# A nanobody against a bacterial cyclophilin-like domain

The binder covers a patch of strands and loops on a bacterial cyclophilin-like domain-containing protein. One target loop presents a proline and a tryptophan side by side, another carries a glutamate, and nearby strands mix acidic and nonpolar side chains.

Target sequence: MENVRIKLIVNGNEIFVRLDDNQASRDFLEMLPLTLTLEDFNNTEKIATLPNELSTKGLPSGYTPQVGDFSYYAPWGNISVFYKDFRYSNSLYKLGTIESGTEILGNLNNDFEVTIERAN

Starting nanobody: QVQLVESGGGLVQPGGSLRLSCAASGFTFSTSRMNWYRQVPGQGLEWVTSISPSGTTLYADSVKGRFTVSRDNPKSTVSLQMNSLKPEDTGVYYCMAVDTTKGIKFHWGQGTQVTVSS

Structure prediction before any mutation:
Amino acid sequence: MENVRIKLIVNGNEIFVRLDDNQASRDFLEMLPLTLTLEDFNNTEKIATLPNELSTKGLPSGYTPQVGDFSYYAPWGNISVFYKDFRYSNSLYKLGTIESGTEILGNLNNDFEVTIERAN
Amino acid sequence: QVQLVESGGGLVQPGGSLRLSCAASGFTFSTSRMNWYRQVPGQGLEWVTSISPSGTTLYADSVKGRFTVSRDNPKSTVSLQMNSLKPEDTGVYYCMAVDTTKGIKFHWGQGTQVTVSS
């Protein structure tokens, strides 16, 4: 899996994410397209639960997320889209990085629908 | 009414074992991810372990190999077997459910005290 991009469609805006090459990202890609409701969490990220678990086999368990990270939090079964840095989180797995448009997410004050599709 | 009720805490010597139980009601248990957290004196709330609806388990590094989480969906219970206990495991243990029936909701129990001391 190389050079894979997905897009998040929010209120007619497209936000592109470059996926990392790992098993969790491959499992996520196989679920697309998805329509989910993103909710704000802790004023640092937007989260949505996934319909199925992602395999985290062989991935480092936990890391320190940065602005623009697109991640999976296994204990709650959600994707996390970070629009601010956050501290080290155990069982957080990076799926990819937002290429542009992170600030659009941080400026949304309520729950919103997102459609997630392959970009290429 | 949502309830999570922990039991099985107590005083134990280092190297000992305890089994915690969490009884759930008032929400859809079988589709909820279940978690154990602990409040250690002088520290913040710490995630300990999780178990998915399908039985996939995750553990904090500090408890791997010593703790085992399990669930019984027909009985709506989650259990935590704690072996080889250490003084640093002392704290209040909380059961927590991630209920996704309508949005994400977090349900917390009241906690059970575990004290590891000689």
């Amino acid at each position: 899996m190389e050079n894979v991009r997905i897009k998040l469609i929010v209120n007619g805006n497209e936000i592109f994410v470059r996926l990392d090459d790992n098993q969790a990202s491959r499992d996520f890609l196989e679920m697309l397209p998805l329509t989910l409701t993103l909710e704000d969490f802790n004023n640092t990220e937007k989260i949505a639960t996934l319909p199925n678990e992602l395999s985290t086999k062989g991935l480092p368990s936990g890391y320190t997320p940065q602005v623009g990270d697109f991640s999976y939090y296994a204990p709650w079964g959600n994707i996390s889209v970070f629009y601010k840095d956050f501290r080290y989180s155990n069982s957080l797995y990076k799926l990819g990085t937002i290429e542009s448009g992170t600030e659009i997410l941080g400026n949304l004050n309520n729950d919103f629908e997102v459609t997630i599709e392959r970009a290429n | 009414q949502v309830q999570l009720v922990e039991s099985g805490g107590g005083l134990v010597q280092p190297g000992g074992s305890l089994r915690l139980s969490c009884a759930a009601s008032g929400f859809t248990f079988s589709t909820s991810r279940m978690n154990w957290y602990r409040q250690v004196p002088g520290q913040g709330l710490e995630w300990v372990t999780s178990i998915s609806p399908s039985g996939t388990t995750l553990y904090a590094d500090s408890v791997k190999g010593r703790f085992t989480v399990s669930r019984d969906n027909p009985k709506s219970t989650v259990s935590l077997q704690m072996n080889s206990l250490k003084p640093e495991d002392t704290g209040v243990y909380y059961c927590m459910a991630v209920d996704t029936t309508k949005g994400i909701k977090f349900h917390w129990g009241q906690g059970t005290q575990v004290t590891v001391s000689s």

All structures and outcomes here are computed predictions, with nothing measured in a laboratory. Numbering is sequential along each chain and follows no antibody scheme. Every mutation is in the binder, and each variant is compared with the template, the best design so far.

At the start, binder Asn35, Trp47, Ser50 and Leu58 surround target Pro75, while binder Arg33, Tyr37, Met96, Val98 and Phe106 meet target Trp76. CDR2 hydroxyls hydrogen-bond to target Glu53, and CDR3 rests on target Ile47 and Thr49.

## The target's Pro75–Trp76 loop and Glu53

Following p.Arg33Phe/p.Gly103Ala, the binder is predicted to bind far more tightly. Phe33 keeps the arginine's contacts with target Trp76 and Gly77 and adds Glu53 and Pro75, while binder position 103 still only grazes target Glu39. An aromatic ring probably suits this largely nonpolar loop better than a charge, though neither mutation is tested alone. Both enter the template.

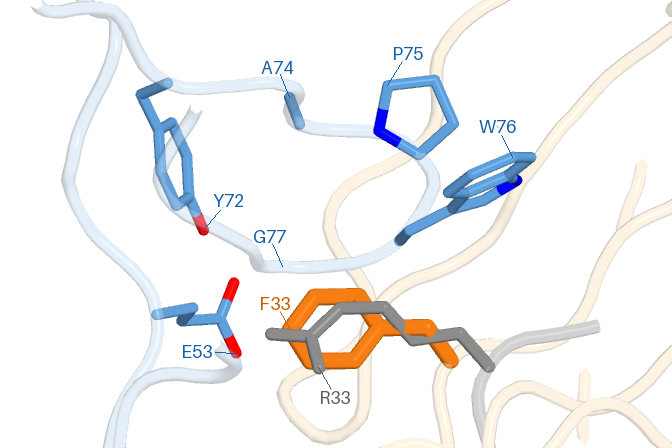
p.Arg33Phe beside target Glu53, Pro75 and Trp76, with the old side chain gray, the new one orange and target residues blue. Only one of the repeated predictions is pictured each time, with dashes for its possible hydrogen bonds; the discussion ignores those that don't recur across predictions.

The predicted effect of p.Asn35Leu/p.Leu58Thr/p.Met96Ile on binding is strongly unfavorable, and no reliable pose emerges. Leucine cannot make Asn35's side-chain hydrogen bond to the target Pro75 backbone, and the other mutations alter residues lying against target Ala74, Pro75 and Trp76. Any of these could be responsible.

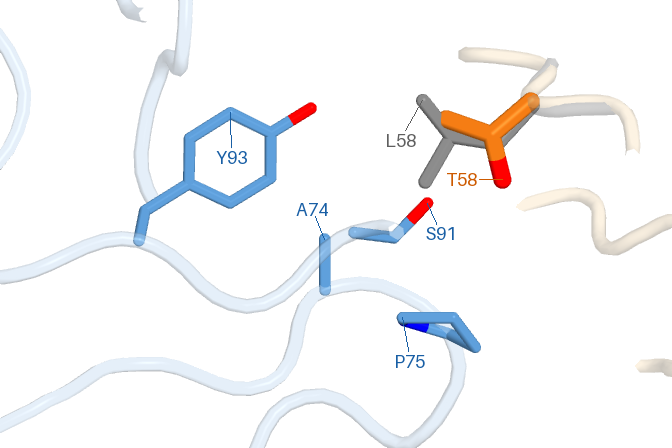
p.Leu58Thr, overlaid on the template's pose, near target Ala74 and Pro75.

For p.Pro53Tyr/p.Ser54Thr, modelled affinity is similar to the template's. Binder Tyr53 gains a hydrogen bond to the backbone of target Glu53, which the proline only brushes. Thr54 keeps a hydrogen bond to that glutamate but loses the serine's backbone bond. The exchanges seem to cancel, and the template stands.

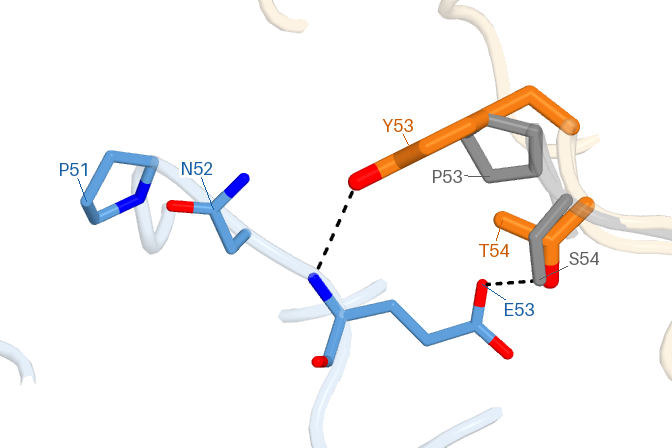
p.Pro53Tyr/p.Ser54Thr beside target Pro51, Asn52 and Glu53.

Modelling suggests that with p.Met96Tyr/p.Lys102Glu the binder loses affinity. Tyr96 still lies against target Trp76, and Glu102 gives up the lysine's faint touch on target Thr49. These contacts explain little, though a rigid ring may fit less well than methionine, or an added acid may suit this acidic surface poorly.

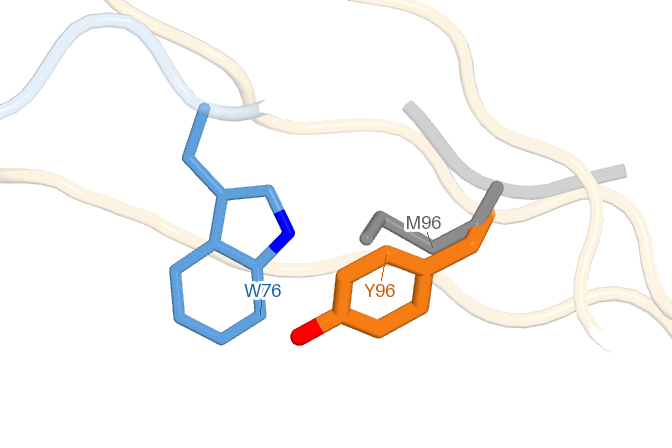
p.Met96Tyr against target Trp76.

The variant p.Asn35Asp/p.Phe106Leu appears in the model to impair binding severely, leaving no dependable pose. Aspartate lacks the amide that presumably donates Asn35's hydrogen bond to the target Pro75 carbonyl, and leucine removes an aromatic partner of target Trp76. The two effects cannot be separated.

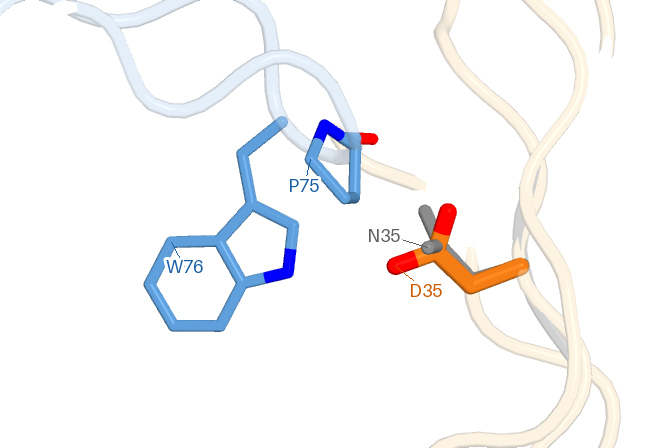
p.Asn35Asp, overlaid on the template's pose, beside target Pro75 and Trp76.

## CDR3 and the target's strands

With p.Thr31Ser/p.Ser50Ala/p.Thr100Lys adopted, the target is expected to be held more tightly. Where Thr100 touches target Thr49, Lys100 hydrogen-bonds to the backbone of target Leu50 and Pro51 and leans on that proline. Ala50 keeps the serine's contact with target Pro75, and binder position 31 makes no lasting contact. Lysine's reach or alanine's nonpolar surface may be helping. All three mutations are carried forward.

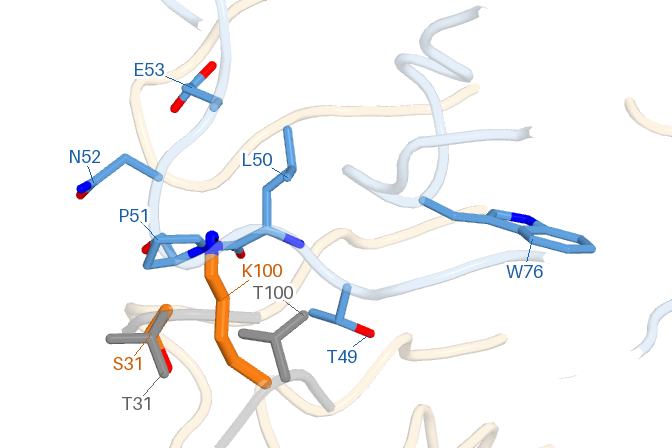
p.Thr31Ser/p.Thr100Lys with target Thr49, Leu50, Pro51 and Glu53.

After p.Ile104Met/p.Phe106Asp, predicted binding is far weaker, and the binder cannot be placed with confidence. In the template, Ile104 touches target Ile47 and makes a backbone hydrogen bond to target Glu39, while Phe106 covers target Trp76. A carboxylate against that indole is a plausible cause, although the methionine may contribute.

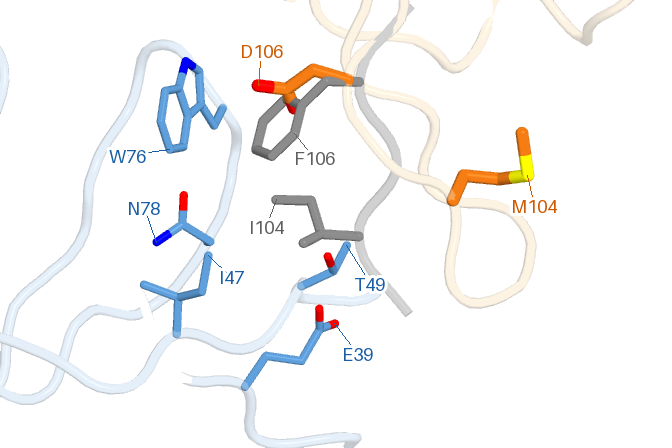
p.Ile104Met/p.Phe106Asp, overlaid on the template's pose, near target Glu39, Ile47 and Trp76.

The computed effect of p.Lys100Phe/p.Ala103Tyr is roughly neutral. Phe100 trades the lysine's hydrogen bonds for packing along target Thr49, Leu50 and Pro51. Tyr103 reaches much further than alanine, touching target Thr37 and Glu39 and hydrogen-bonding to target Asp111. The wider contact brings no net gain, and neither mutation is kept.

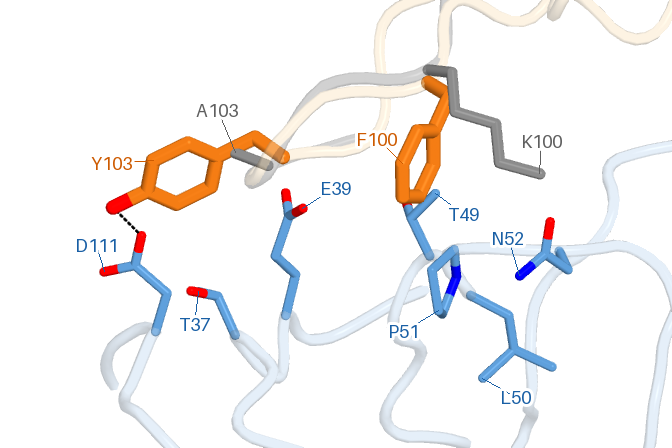
p.Lys100Phe/p.Ala103Tyr with target Glu39, Thr49, Pro51 and Asp111.

Variant p.Leu58Ile/p.Ile104Phe has lower predicted affinity than the template. Ile58 keeps target Ala74 and Pro75 but loses Ser91. Phe104 retains the backbone bond and spreads from target Ile47 onto Glu39, Ala48, Thr49 and Asn78. The contacts leave the cause unclear, but the branched isoleucine or the bulky ring may fit awkwardly.

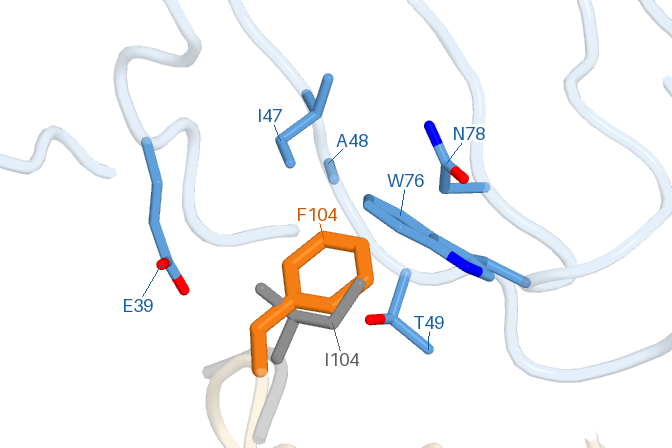
p.Ile104Phe among target Glu39, Ile47, Thr49 and Asn78.

Modelling indicates that with p.Phe33Tyr/p.Lys100Thr/p.Ala103Gly the binder roughly retains its affinity. Tyr33 touches the same residues as phenylalanine, and Gly103, like alanine, only skims target Glu39. Thr100 returns to target Thr49 without the lysine's hydrogen bonds, which suggests those bonds are dispensable. The template is unchanged.

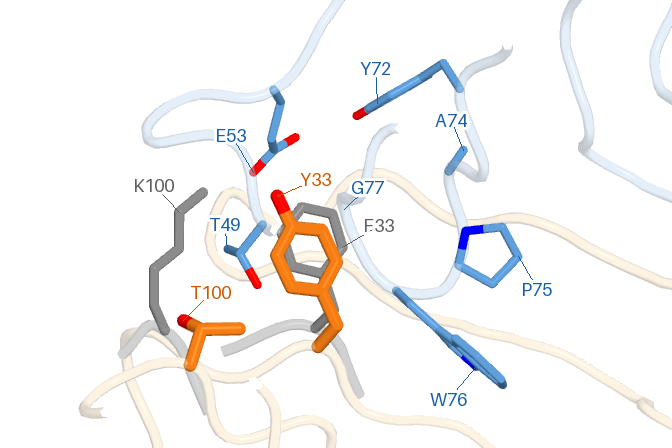
p.Phe33Tyr/p.Lys100Thr with target Thr49, Glu53, Pro75 and Trp76.

When p.Phe33Tyr/p.Ile104Thr is modelled, it appears to leave binding about the same. Tyr33 again preserves the ring's contacts. Thr104 keeps the backbone bond to target Glu39 and swaps packing against target Ile47 for a hydrogen bond to target Thr49, apparently an even trade. The variant is not carried forward.

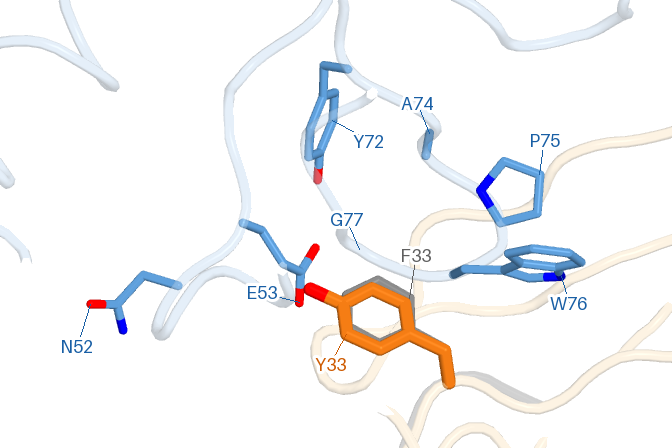
p.Phe33Tyr beside target Glu53, Pro75, Trp76 and Gly77.

Should p.Val98Pro/p.Ile104Thr be adopted, the target is predicted to be held more tightly. Pro98 stays against target Trp76, as valine does. Thr104 keeps isoleucine's contacts and adds a side-chain hydrogen bond to target Glu39, along with packing against that glutamate and target Phe41. Binder Lys102 now forms salt bridges with target Glu39 and Asp111. Since the preceding variant also carries Thr104 without a gain, proline may be shaping CDR3 so that these polar groups meet. Both mutations join the template.

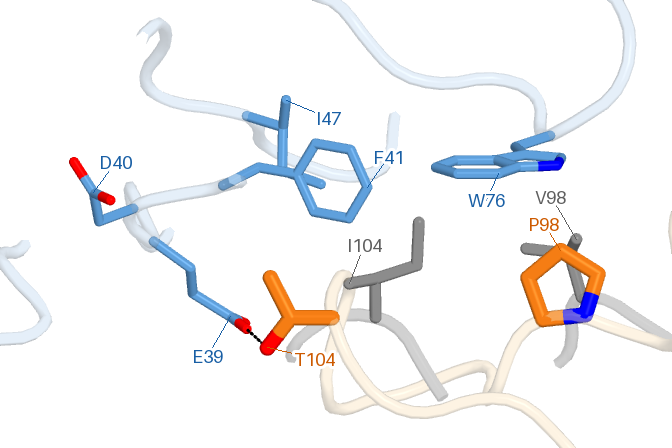
p.Val98Pro/p.Ile104Thr near target Glu39, Phe41, Ile47 and Trp76, with the old binder overlaid on the new pose.

## The binder's cradle around the target loops

Following p.Phe33Gln/p.Ala50Glu, the binder is expected to bind far less tightly, and its placement becomes uncertain. Glutamine removes the ring that spans target Glu53 and Ala74 through Gly77, while glutamate puts a charge where alanine meets target Pro75. Both probably make this contact too polar.

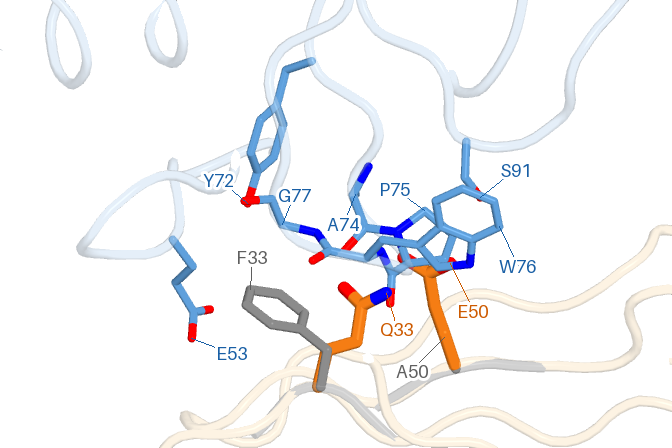
p.Phe33Gln/p.Ala50Glu, overlaid on the template's pose, around target Glu53, Pro75 and Trp76.

For p.Phe33Ala/p.Asn35Leu/p.Thr104Ile, the modelled effect is strongly unfavorable, with no trustworthy pose. The variant removes the ring over the target loop, the amide bonded to the target Pro75 backbone and the hydroxyl bonded to target Glu39. Their shares in the loss are unknown.

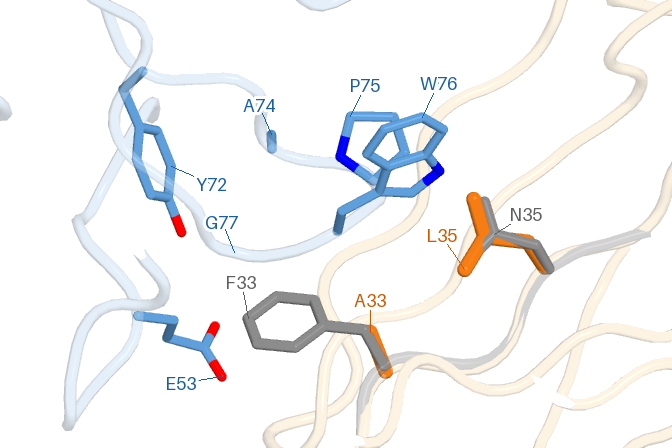
p.Phe33Ala/p.Asn35Leu, overlaid on the template's pose, beside target Pro75, Trp76 and Gly77.

With p.Ala50Asn/p.Ser52Leu, computed affinity is lower than the template's. Asn50 adds a hydrogen bond to the target Pro75 backbone, but Leu52 replaces serine's hydrogen bond to target Glu53 with simple packing. Binder Phe33 also loses target Ala74, and binder Leu58 loses target Ser91. The larger side chains may crowd the site, and leucine is a poor partner for a carboxylate.

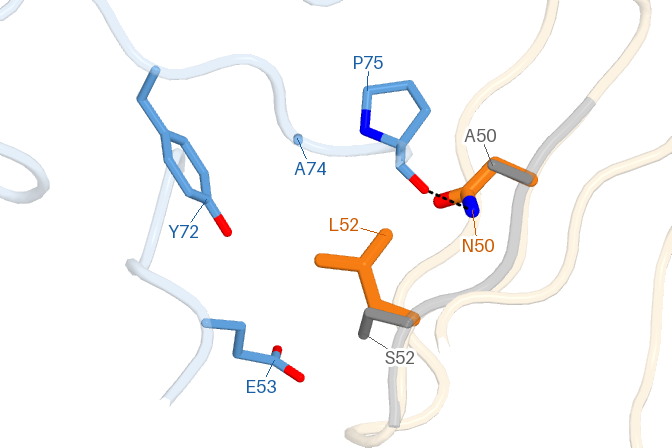
p.Ala50Asn/p.Ser52Leu with target Glu53, Ala74 and Pro75.

Modelling suggests that p.Ser52Ala/p.Met96Arg/p.Thr101Val costs the binder much of its affinity, and no pose is convincing. Alanine cannot make serine's hydrogen bond to target Glu53, and arginine brings a charge to methionine's place against target Trp76. Binder Thr101 hardly reaches target Glu39, so its replacement seems the least likely cause.

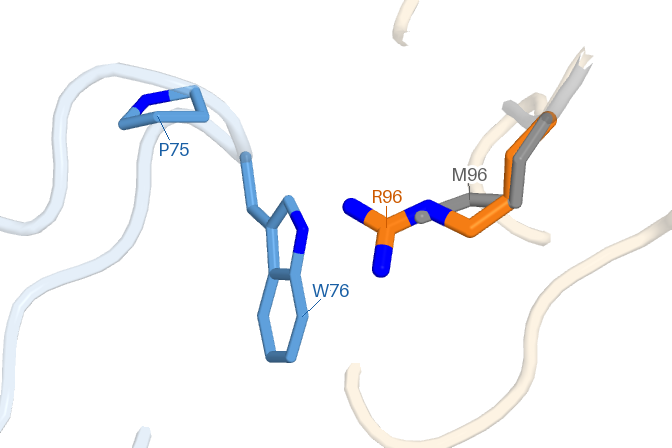
p.Met96Arg, overlaid on the template's pose, near target Pro75 and Trp76.

As modelled, p.Asn35Arg/p.Ser54Asn/p.Phe106Leu appears to impair binding greatly, leaving the complex poorly defined. The replaced residues engage the target at the Pro75 backbone, at Glu53, and at Phe41 and Trp76, respectively. Arginine may be too long for the asparagine's space. Every variant lacking binder Asn35 fares this badly, though each carries other mutations.

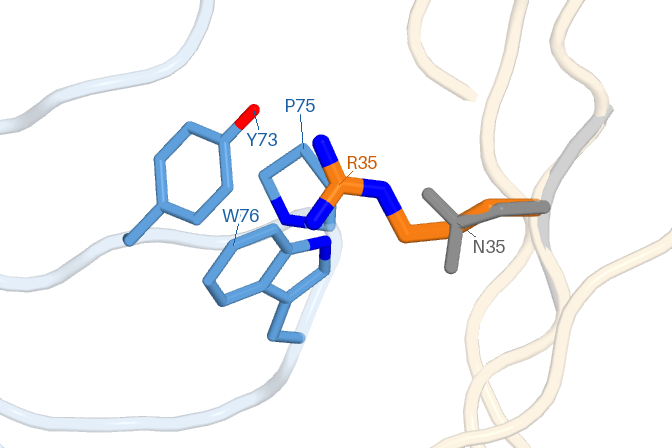
p.Asn35Arg, overlaid on the template's pose, beside target Tyr73, Pro75 and Trp76.

## The target's central loop and its flanks

If p.Phe33Tyr/p.Ala103Gly is adopted, the target is predicted to be held far more weakly. Tyr33 loses phenylalanine's contact with target Ala74. In this template Ala103 makes a backbone hydrogen bond to target Glu39 and rests on target Ile47 and Ala48, whereas glycine only grazes the glutamate. Binder Lys102 also loses its salt bridges. Both mutations are tolerated in the earlier variant with p.Lys100Thr, where position 103 has little contact to lose, so glycine's flexibility may be undoing the newer CDR3 arrangement.

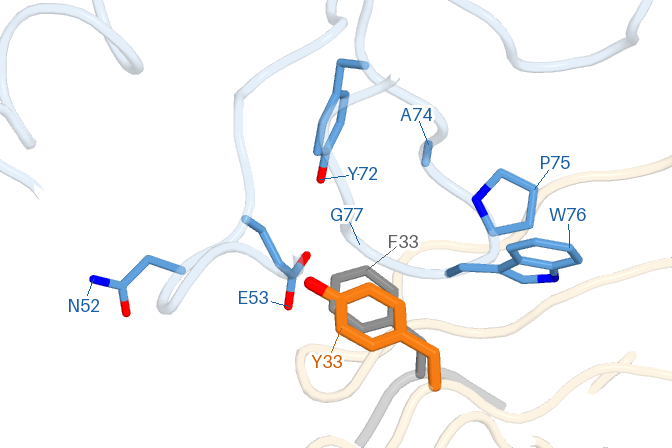
p.Phe33Tyr with target Glu53, Ala74, Pro75 and Trp76.

Following p.Leu58Met/p.Phe106Ile, the binder is predicted to bind about as tightly as the template. Met58 keeps target Ala74 and Pro75 but loses Ser91, and Ile106 keeps target Trp76 but loses Phe41. Nonpolar cover of the central loop seems to matter more than these outer contacts. The template stays.

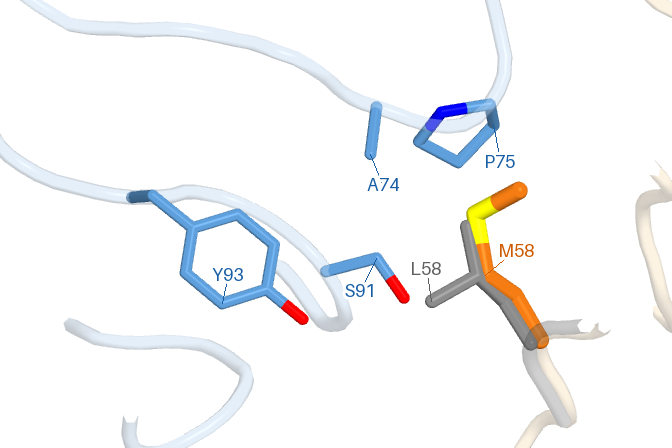
p.Leu58Met near target Ala74, Pro75, Ser91 and Tyr93.

## The whole interface

The best design carries p.Thr31Ser/p.Arg33Phe/p.Ser50Ala/p.Val98Pro/p.Thr100Lys/p.Gly103Ala/p.Ile104Thr. It is predicted to bind far better than the starting nanobody, and its interface is modelled with confidence.

Final sequence: QVQLVESGGGLVQPGGSLRLSCAASGFTFSSSFMNWYRQVPGQGLEWVTAISPSGTTLYADSVKGRFTVSRDNPKSTVSLQMNSLKPEDTGVYYCMAPDKTKATKFHWGQGTQVTVSS

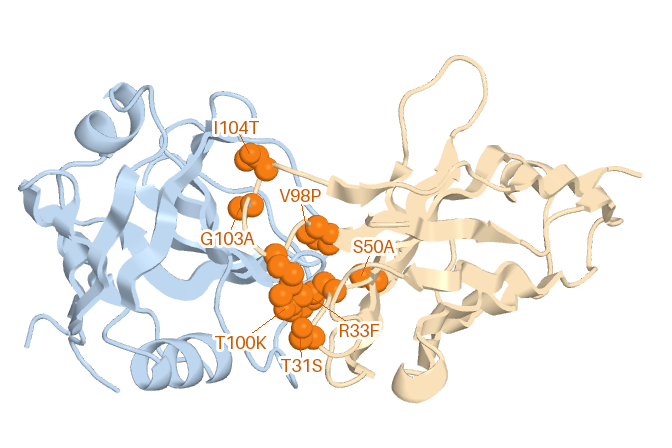
The final complex, with the target pale blue, the binder pale orange and side chains that differ from the start as orange spheres.

The predictions favor a mostly nonpolar cradle around target Pro75 and Trp76. In the binder, that means an aromatic ring at 33, preferably phenylalanine, a small residue at 50, methionine at 96 and hydrophobic side chains at 58 and 106. Asn35 supplies the hydrogen bond to the loop's backbone, while framework Tyr37 and Trp47 also touch the loop but are never varied.

They also favor small hydroxyl side chains at binder 52 and 54 for target Glu53. In CDR3, the combination of Pro98, Lys102, Ala103 and Thr104 engages the target around Glu39, Ile47 and Asp111, while binder position 100 appears permissive.

Because the mutations come in groups, the cautions are inferences. The predictions argue against replacing binder Asn35, putting charges at 50, 96 or 106, adding bulk at 52 or 104, and placing glycine at 103 once CDR3 lies against the target's strands.